The target was guanine nucleotide-binding protein subunit beta-like protein 1 from Ostreidae.

Target sequence: MSVPGPPDPVFTLRGSGSPITYLKFSDPSTQQLFSGSEDGTIHIWDLKTHRSKGTLKTSSGQSVLWMEFISSDQLVTFGKDGVAHIYKAADGSWKHTGEIRTSAMGFCGGIILRQDNLLALPSNKTSAIDLYDLKTLQKVRSLFDSSSKLGMTMSIKSIADSSQFFVGYEDGSIGLWDSKHSEILDRTKFFEECVMCLDYSSGANLGICGSPSNMLSTWSTTENQIMKGSRLEIKNPGFNDIRIRGDHKIFATAGWDHTVRIFGVKKLRPLAVLTYHKDSVQCLDFSRDNMLACGSKDQHISLWKIY

Starting minibinder sequence: MSAEQLKVKLKPVAKVIYRANDAEADRILDEFSDEDLQVRYDRWRSNMPAMGPYLESMGVDVEKFLAG

In silico complex, binder last:
Amino acid sequence: MSVPGPPDPVFTLRGSGSPITYLKFSDPSTQQLFSGSEDGTIHIWDLKTHRSKGTLKTSSGQSVLWMEFISSDQLVTFGKDGVAHIYKAADGSWKHTGEIRTSAMGFCGGIILRQDNLLALPSNKTSAIDLYDLKTLQKVRSLFDSSSKLGMTMSIKSIADSSQFFVGYEDGSIGLWDSKHSEILDRTKFFEECVMCLDYSSGANLGICGSPSNMLSTWSTTENQIMKGSRLEIKNPGFNDIRIRGDHKIFATAGWDHTVRIFGVKKLRPLAVLTYHKDSVQCLDFSRDNMLACGSKDQHISLWKIY
Amino acid sequence: MSAEQLKVKLKPVAKVIYRANDAEADRILDEFSDEDLQVRYDRWRSNMPAMGPYLESMGVDVEKFLAG
């Protein structure tokens, strides 16, 4: 039996100088990739030249946990210092326009609830999610399930075009929330260990979650309930990120074992193992034109064309 | 086991699971009740056959964690 070697990345970006902790493709019209690093620096990479166009620095120098575009000209970042920063593009650069201080525990990123113009971030209260109005930057609600001991918030993921979202918890549960309700809509336990990462595709009605073990689990939703799907056993445990591609045909996992694994969504079949990186893969992002960016503790970013 | 002994055992694993440095891990563990510390110890101990080799590759002394 002979298996072809994995494809090579189409490009690599090596100039960050710090472990890569988050990646986000910009709007396709600008052809940029934003990378967040352990030292709190955000690099803006020009995808046409593969060179850094510039940097943003969070004032604390602490790791970037998450970033998201509010609009084509507005960016929110969140760091290990528990501070969210808002930037607006103006005059060829990004200008700081506001901040939210959370003192959050758990060290995970947030989401934007676009229909409601809200930002959801982990709270300093264990398991709680705080909702902030993006116009006023004021907290408007805190979401907490007092009926369960869920542990720390490990991941928050939006549902496209919805007020609803998923939260992965340290107790191994995933919760379904609605920003307009005070109570959790549903909660289902997937693992005996924490939920390390998750992603959800509205187009496929498919969620995928990982634990520190070698198990991935899937789910779907029906009438505000989480319905467990399949389980998938991977050779090596530990996942830092899971991303479903926008066409919902494949998904990728970022492994502690330095690999990025590509799977078909329909049958959960392994399609490729990408072995470029020399340390734990920390983060992933898919572009709308089917590029995959992978960021690693080895300080490098690899770019892949995945068909 | 006392709360302080549990924090010492938990800290190396907590740094990996919560992706935390020393000070961050201390802050997280200090917020836990005695019951919360014990629950995590029991959970991580039971899962050590699966995740232990990777924790060791990340610098965690798994044998010391399991001792006692």
């Amino acid at each position: 039996m002979s298996v072809p070697g994995p494809p090579d990345p189409v490009f690599t970006l090596r100039g960050s100088g710090s472990p890569i902790t988050y990646l986000k493709f910009s709007d396709p019209s600008t052809q940029q990739l934003f990378s967040g690093s352990e030292d709190g620096t955000i690099h803006i990479w020009d995808l046409k030249t593969h060179r850094s166009k510039g940097t943003l620095k969070t004032s604390s120098g602490q790791s970037v946990l998450w970033m998201e575009f509010i609009s084509s000209d507005q960016l929110v970042t969140f760091g290990k210092d528990g501070v969210a920063h808002i930037y607006k593009a103006a005059d060829g650069s990004w200008k700081h326009t506001g901040e939210i201080r959370t003192s959050a525990m758990g060290f995970c990123g947030g989401i934007i609830l676009r229909q409601d113009n809200l930002l959801a971030l982990p709270s300093n209260k264990t398991s709680a999610i705080d909702l902030y109005d993006l116009k006023t930057l004021q907290k408007v609600r805190s979401l907490f399930d007092s009926s369960s001991k869920l542990g720390m918030t490990m991941s928050i993921k939006s549902i496209a075009d919805s007020s609803q979202f998923f939260v992965g918890y340290e107790d191994g549960s995933i919760g379904l929330w609605d920003s307009k309700h005070s109570e959790i809509l549903d909660r289902t336990k997937f693992f005996e260990e924490c939920v390390m990462c998750l992603d959800y595709s509205s187009g496929a009605n498919l969620g995928i979650c990982g634990s520190p073990s070698n198990m991935l689990s899937t789910w779907s939703t029906t009438e505000n309930q989480i319905m467990k799907g399949s389980r998938l056993e991977i050779k090596n445990p530990g996942f830092n990120d899971i991303r479903i591609r926008g066409d919902h045909k494949i998904f990728a996992t970022a492994g502690w074992d330095h690999t990025v694994r590509i799977f078909g969504v329909k049958k959960l079949r392994p399609l490729a193992v990408l072995t470029y990186h020399k340390d734990s893969v920390q983060c992933l992002d898919f572009s709308r034109d089917n590029m995959l960016a992978c960021g690693s503790k080895d300080q490098h970013i690899s770019l892949w064309k995945i068909y | 086991m006392s709360a302080e002994q549990l924090k010492v055992k938990l800290k190396p694993v907590a740094k990996v699971i919560y992706r935390a440095n020393d000070a961050e891990a201390d802050r997280i563990l200090d917020e836990f009740s005695d019951e919360d510390l014990q629950v995590r110890y029991d959970r991580w101990r039971s899962n050590m056959p699966a995740m232990g080799p990777y924790l060791e590759s990340m610098g965690v002394d798994v044998e010391k964690f399991l001792a006692g």

All structures and effects on binding described here are computed predictions, not measurements.

The variant I17V+R40Y ranked far lower than the starting design, which remained the parent. In binder helix 1, I17 had rested against target P212, whereas the shorter valine only grazed target C194 and M196. In helix 3, tyrosine still met target E170 but could not reproduce the salt bridge made by R40. Either the reduced nonpolar contact or the lost charge pair could have caused the drop.

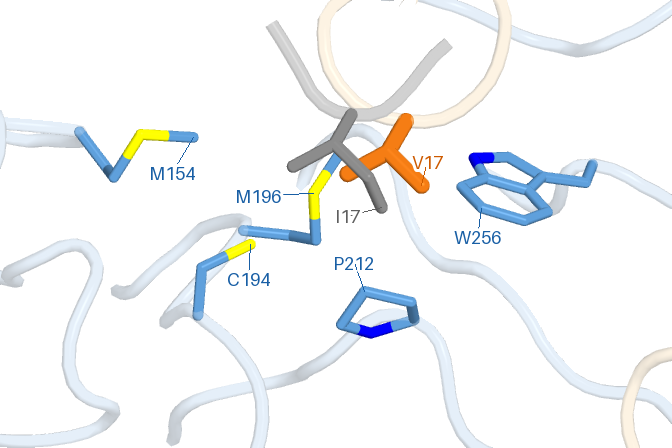
I17V is shown among target M154, C194, M196, P212 and W256, with the old side chain in gray, the new one in orange and target residues in blue. Throughout, dashed lines are the polar contacts of just the one model drawn; the text counts only contacts that most of the models share.

I17L was predicted to bind better and became the parent. Leucine kept the contact with target P212 and also reached C194. Elsewhere, binder N47 gained a hydrogen bond to the backbone of target E192, and binder Y18 lost contact with target M154. Since leucine and isoleucine are equal in size, the gain probably reflected a subtle change in fit.

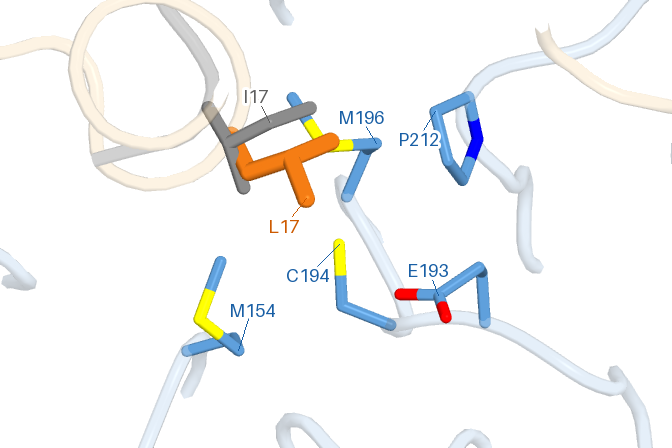
I17L is shown with target M154, E193, C194, M196 and P212.

N47P, in helix 3, scored about level with the parent and was not kept. Proline stayed against target E193 but gave up the hydrogen bond to the target E192 backbone, suggesting that this bond was dispensable. Proline usually strains a helix, yet no clear penalty appeared here.

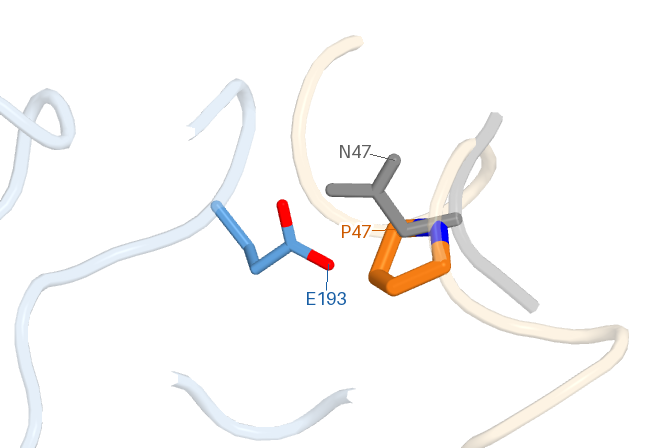
N47P is shown beside target E193, with the old binder laid onto the new pose.

R40H+Y54F scored far below the parent. Histidine made a hydrogen bond to target E170 in place of the salt bridge. Farther along helix 3, F54 retained target P237 and W256 but lost P212 and G238. Histidine is shorter than arginine and mostly neutral, so weaker pairing with the target's acid was a plausible cause, although neither replacement was tested alone.

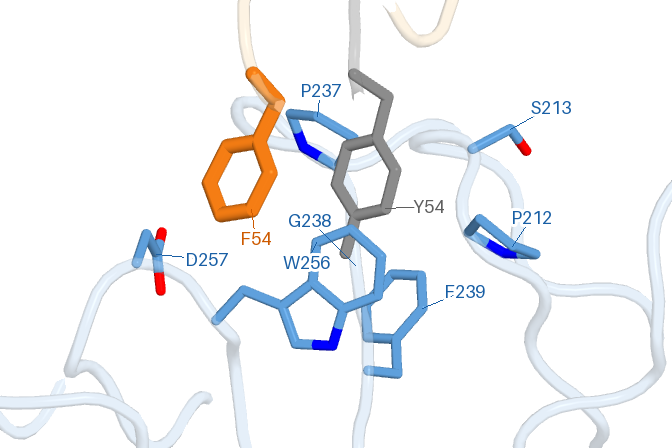
Y54F is shown with nearby target residues, including P212, P237, G238 and W256.

The helix 2 replacement E24R was expected to reduce affinity. Glutamate had formed a salt bridge with target K80, whereas arginine hydrogen-bonded to the backbone of target A104 and stayed against F107. The binder shifted, and despite new polar contacts elsewhere, its V16 lost target W256 and its L17 lost target C194 and P212. Placing a positive charge near the target's lysine probably prompted this rearrangement.

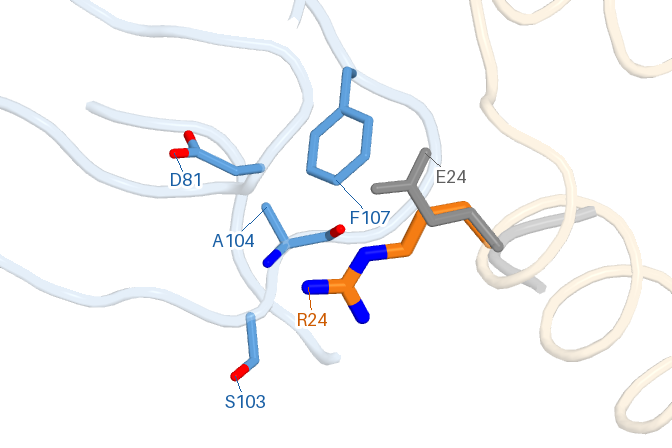
E24R is shown with target D81, S103, A104 and F107, with the old binder laid onto the new pose.

With L17M, the ranking was essentially unchanged, and leucine was retained. Methionine lay against target P212 but no longer against C194. A flexible nonpolar chain of similar size thus appeared sufficient, even without the second contact.

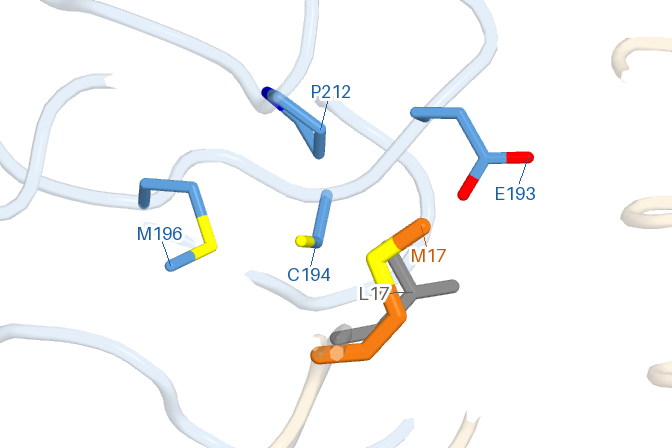
L17M is shown with target E193, C194, M196 and P212.

R40W+N47F was predicted to bind far worse. W40 offered target E170 a hydrogen bond instead of a salt bridge, and binder R43 lost its own salt bridge to that residue. F47 remained against target E192 and E193 without the backbone hydrogen bond. Because N47P had lost the same bond at no evident cost, position 40 was the likelier source of the drop, though the bulk of F47 may have contributed.

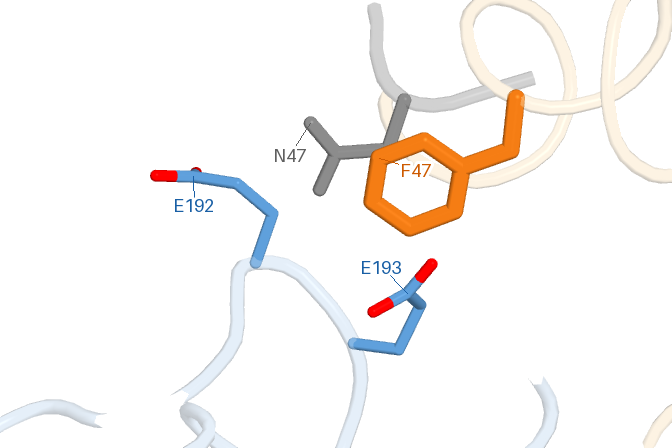
N47F is shown beside target E192 and E193.

Y54F+M58N ranked higher, and both helix 3 replacements were carried forward. Here F54 kept all of tyrosine's partners, target P212, P237, G238 and W256, while N58 met W256 as methionine had. Binder M51 gained contact with target P212, and binder L17 lost target C194. These small differences did not explain the gain. The result did suggest that R40H had been the main liability in R40H+Y54F.

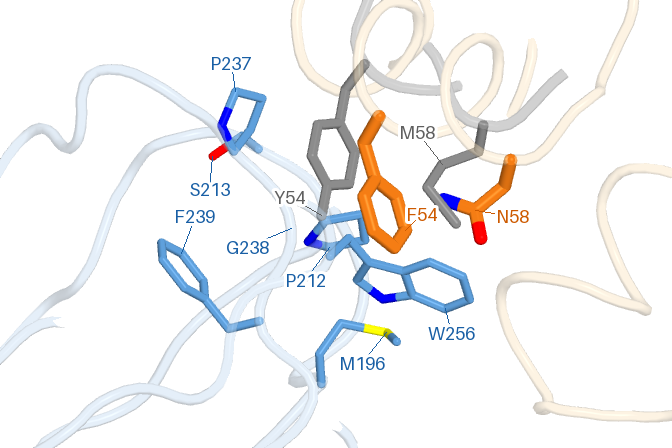
Y54F+M58N is shown with target residues including P212, P237, G238 and W256.

L17I+M51I scored about the same as the new parent and was set aside. I17 touched target C194 as well as P212, and I51, in helix 3, preserved methionine's contacts with target E193 and P212. Target E193 also gained a salt bridge from binder R43 and a hydrogen bond from binder W44, with no net benefit. Leucine's earlier advantage over isoleucine may therefore have depended on the surrounding sequence.

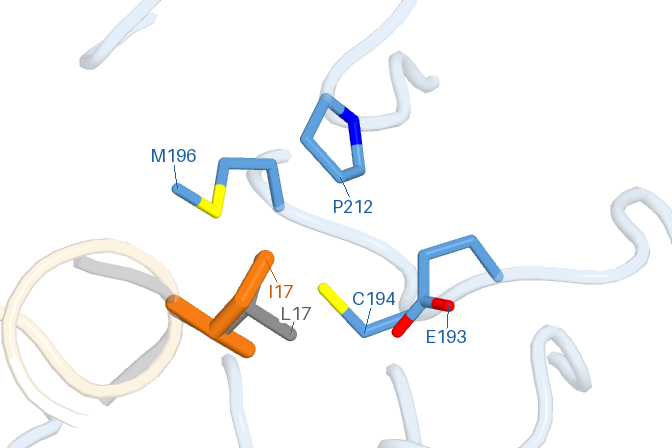
L17I is shown with target E193, C194, M196 and P212.

F54G+S57M was expected to enhance affinity and became the next parent. Removing the ring left position 54 only brushing target P212, P237 and W256. At position 57, also in helix 3, serine had made no lasting contact, but methionine reached target P237, W256 and D257. Binder N58 lost contact with W256 of the target. Methionine appeared to take over part of the nonpolar surface vacated by the ring, although the separate effects of the replacements were unresolved.

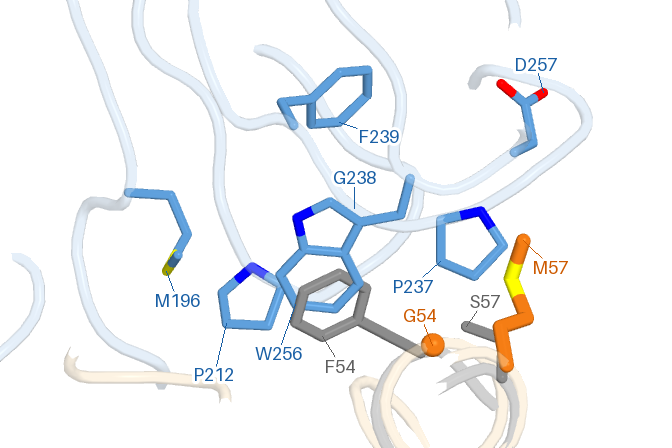
F54G+S57M is shown with target residues including P212, P237, W256 and D257.

E35D made no appreciable difference to the ranking and was not adopted. Glutamate, early in helix 3, had been in only marginal contact with target K149, and the shorter aspartate had no consistent partner. There was apparently little to lose at this position.

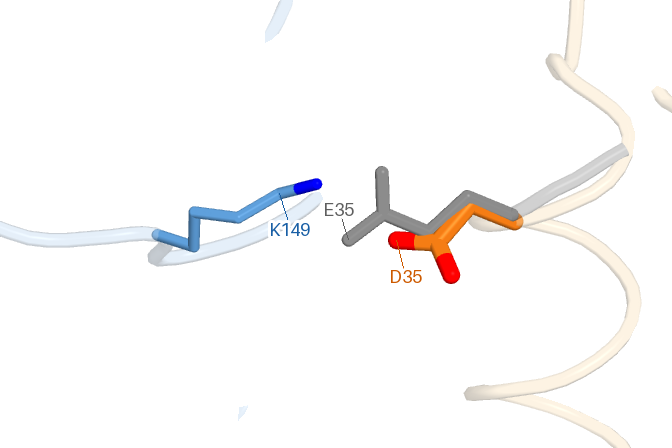
E35D is shown near target K149.

L17Q+E24Y ranked far lower than the parent. The polar Q17 kept target C194 but lost P212. Y24 exchanged the salt bridge with target K80 for hydrogen bonds to the backbones of K80 and G106, and lay against target M105 instead of F107. Binder R19 also lost its hydrogen bonds to the backbones of target M196 and N240. The drop was consistent with a preference for an acid at position 24, as E24R had suggested, but glutamine could have shared the blame.

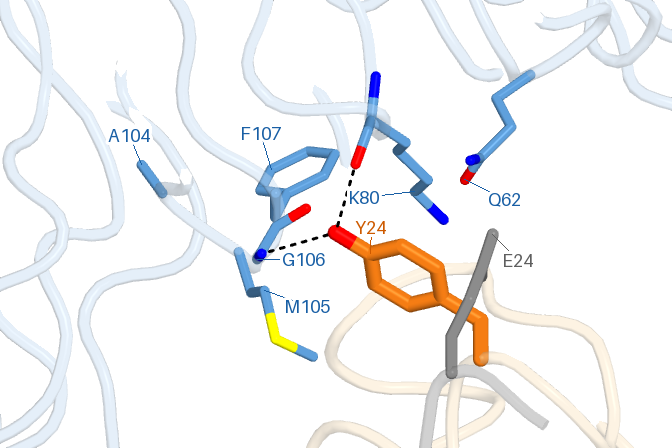
E24Y is shown with target Q62, K80, A104, M105, G106 and F107.

For R19T+N47K, predicted binding was far worse. In the loop after helix 1, T19 preserved the hydrogen bond from its own backbone to target K80 but lost arginine's bonds to the backbones of target M196 and N240. K47 stayed against target E192 and E193 without asparagine's hydrogen bond. Given that position 47 had tolerated proline, the loss of arginine's long reach was the more probable cause.

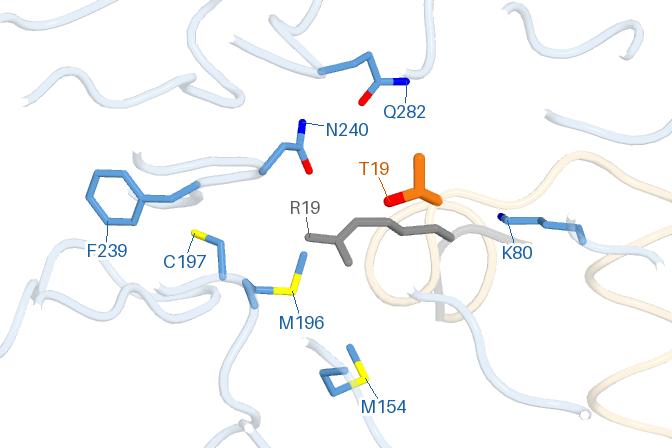
R19T is shown with target residues including K80, M196, C197 and N240.

E31A+D36E scored on a par with the parent, which was retained. Alanine in helix 2 still touched target M105, and neither aspartate nor glutamate at position 36 in helix 3 engaged the target consistently. The charge of binder E31 thus seemed unnecessary beside this nonpolar partner.

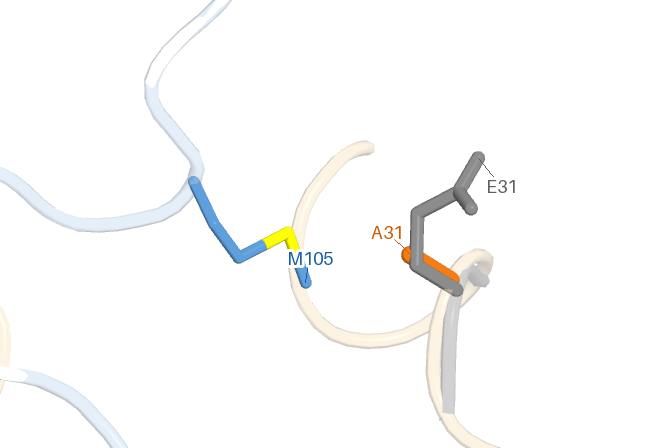
E31A is shown beside target M105.

Y18E+L55K scored far below the parent. In helix 1, Y18 had lain against target M152 and E170 and hydrogen-bonded to the latter, while L55 in helix 3 had only skimmed target W256. The variant could not be placed reliably on the target, so its contacts were unknown. Exchanging an aromatic ring for a negative charge next to target E170 was a plausible cause, but an effect of L55K could not be excluded.

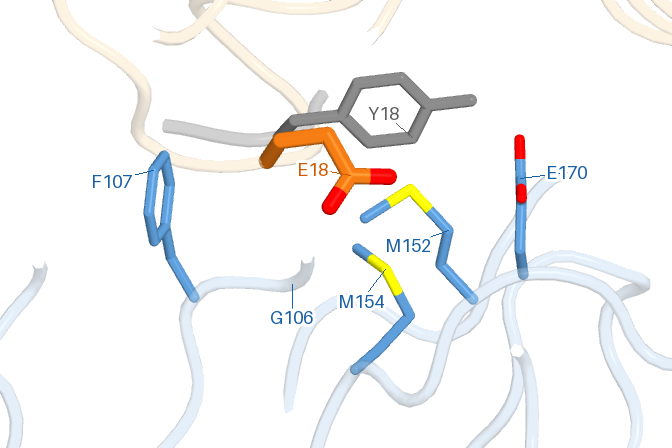
Y18E is shown with target G106, F107, M152, M154 and E170, with the variant laid onto the earlier design's pose.

M57F was predicted to bind about as well as the parent and was not kept. Phenylalanine retained target P237 and D257 and traded W256 for N236, suggesting that either large nonpolar side chain could cover this patch.

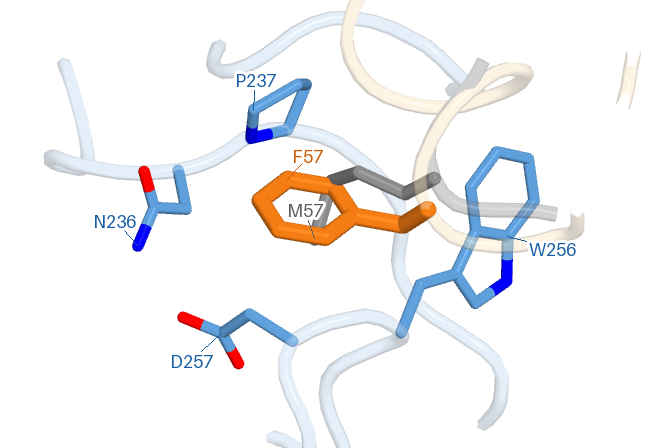
M57F is shown with target N236, P237, W256 and D257.

The best design overall was the parent established by F54G+S57M. It differed from the starting design by I17L+Y54G+S57M+M58N, ranked far higher, and had a confidently predicted interface.

Final minibinder sequence: MSAEQLKVKLKPVAKVLYRANDAEADRILDEFSDEDLQVRYDRWRSNMPAMGPGLEMNGVDVEKFLAG

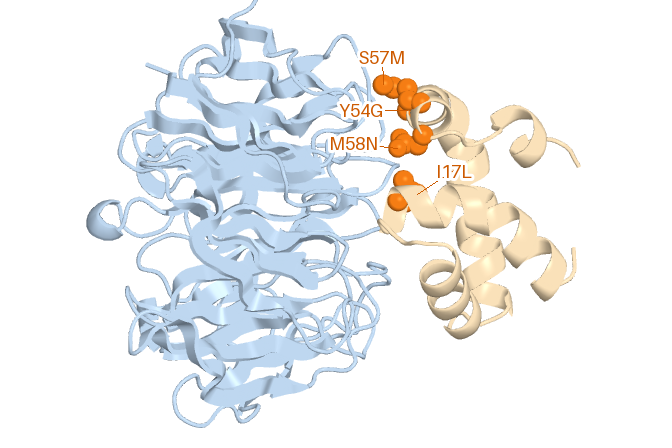
The whole final complex is shown with the target in pale blue, the binder in pale orange and the side chains that differ from the start as orange spheres.

Overall, the predictions favored a binder that combined specific polar anchors with nonpolar cover. The apparent anchors were binder R40, supported by R43, paired with target E170; binder E24 paired with target K80; binder Y18 against target M152 and E170; and binder R19 reaching the target backbone at M196 and N240. Every variant that replaced Y18, R19, E24 or R40 ranked lower, although only E24 was changed alone.

For nonpolar cover, the predictions favored leucine or a similarly sized hydrophobic residue at binder position 17, against target P212, and methionine or phenylalanine at position 57, alongside G54, near target P237 and W256. Binder V16, I28 and F32 added hydrophobic contacts but were never varied, while positions 31, 35, 36, 47 and 51 each tolerated at least one replacement. The changes to avoid, on these predictions, were removing or reversing the charges facing target E170 and K80, shortening binder R19, placing an acid at position 18 and, less certainly, making position 17 smaller or polar.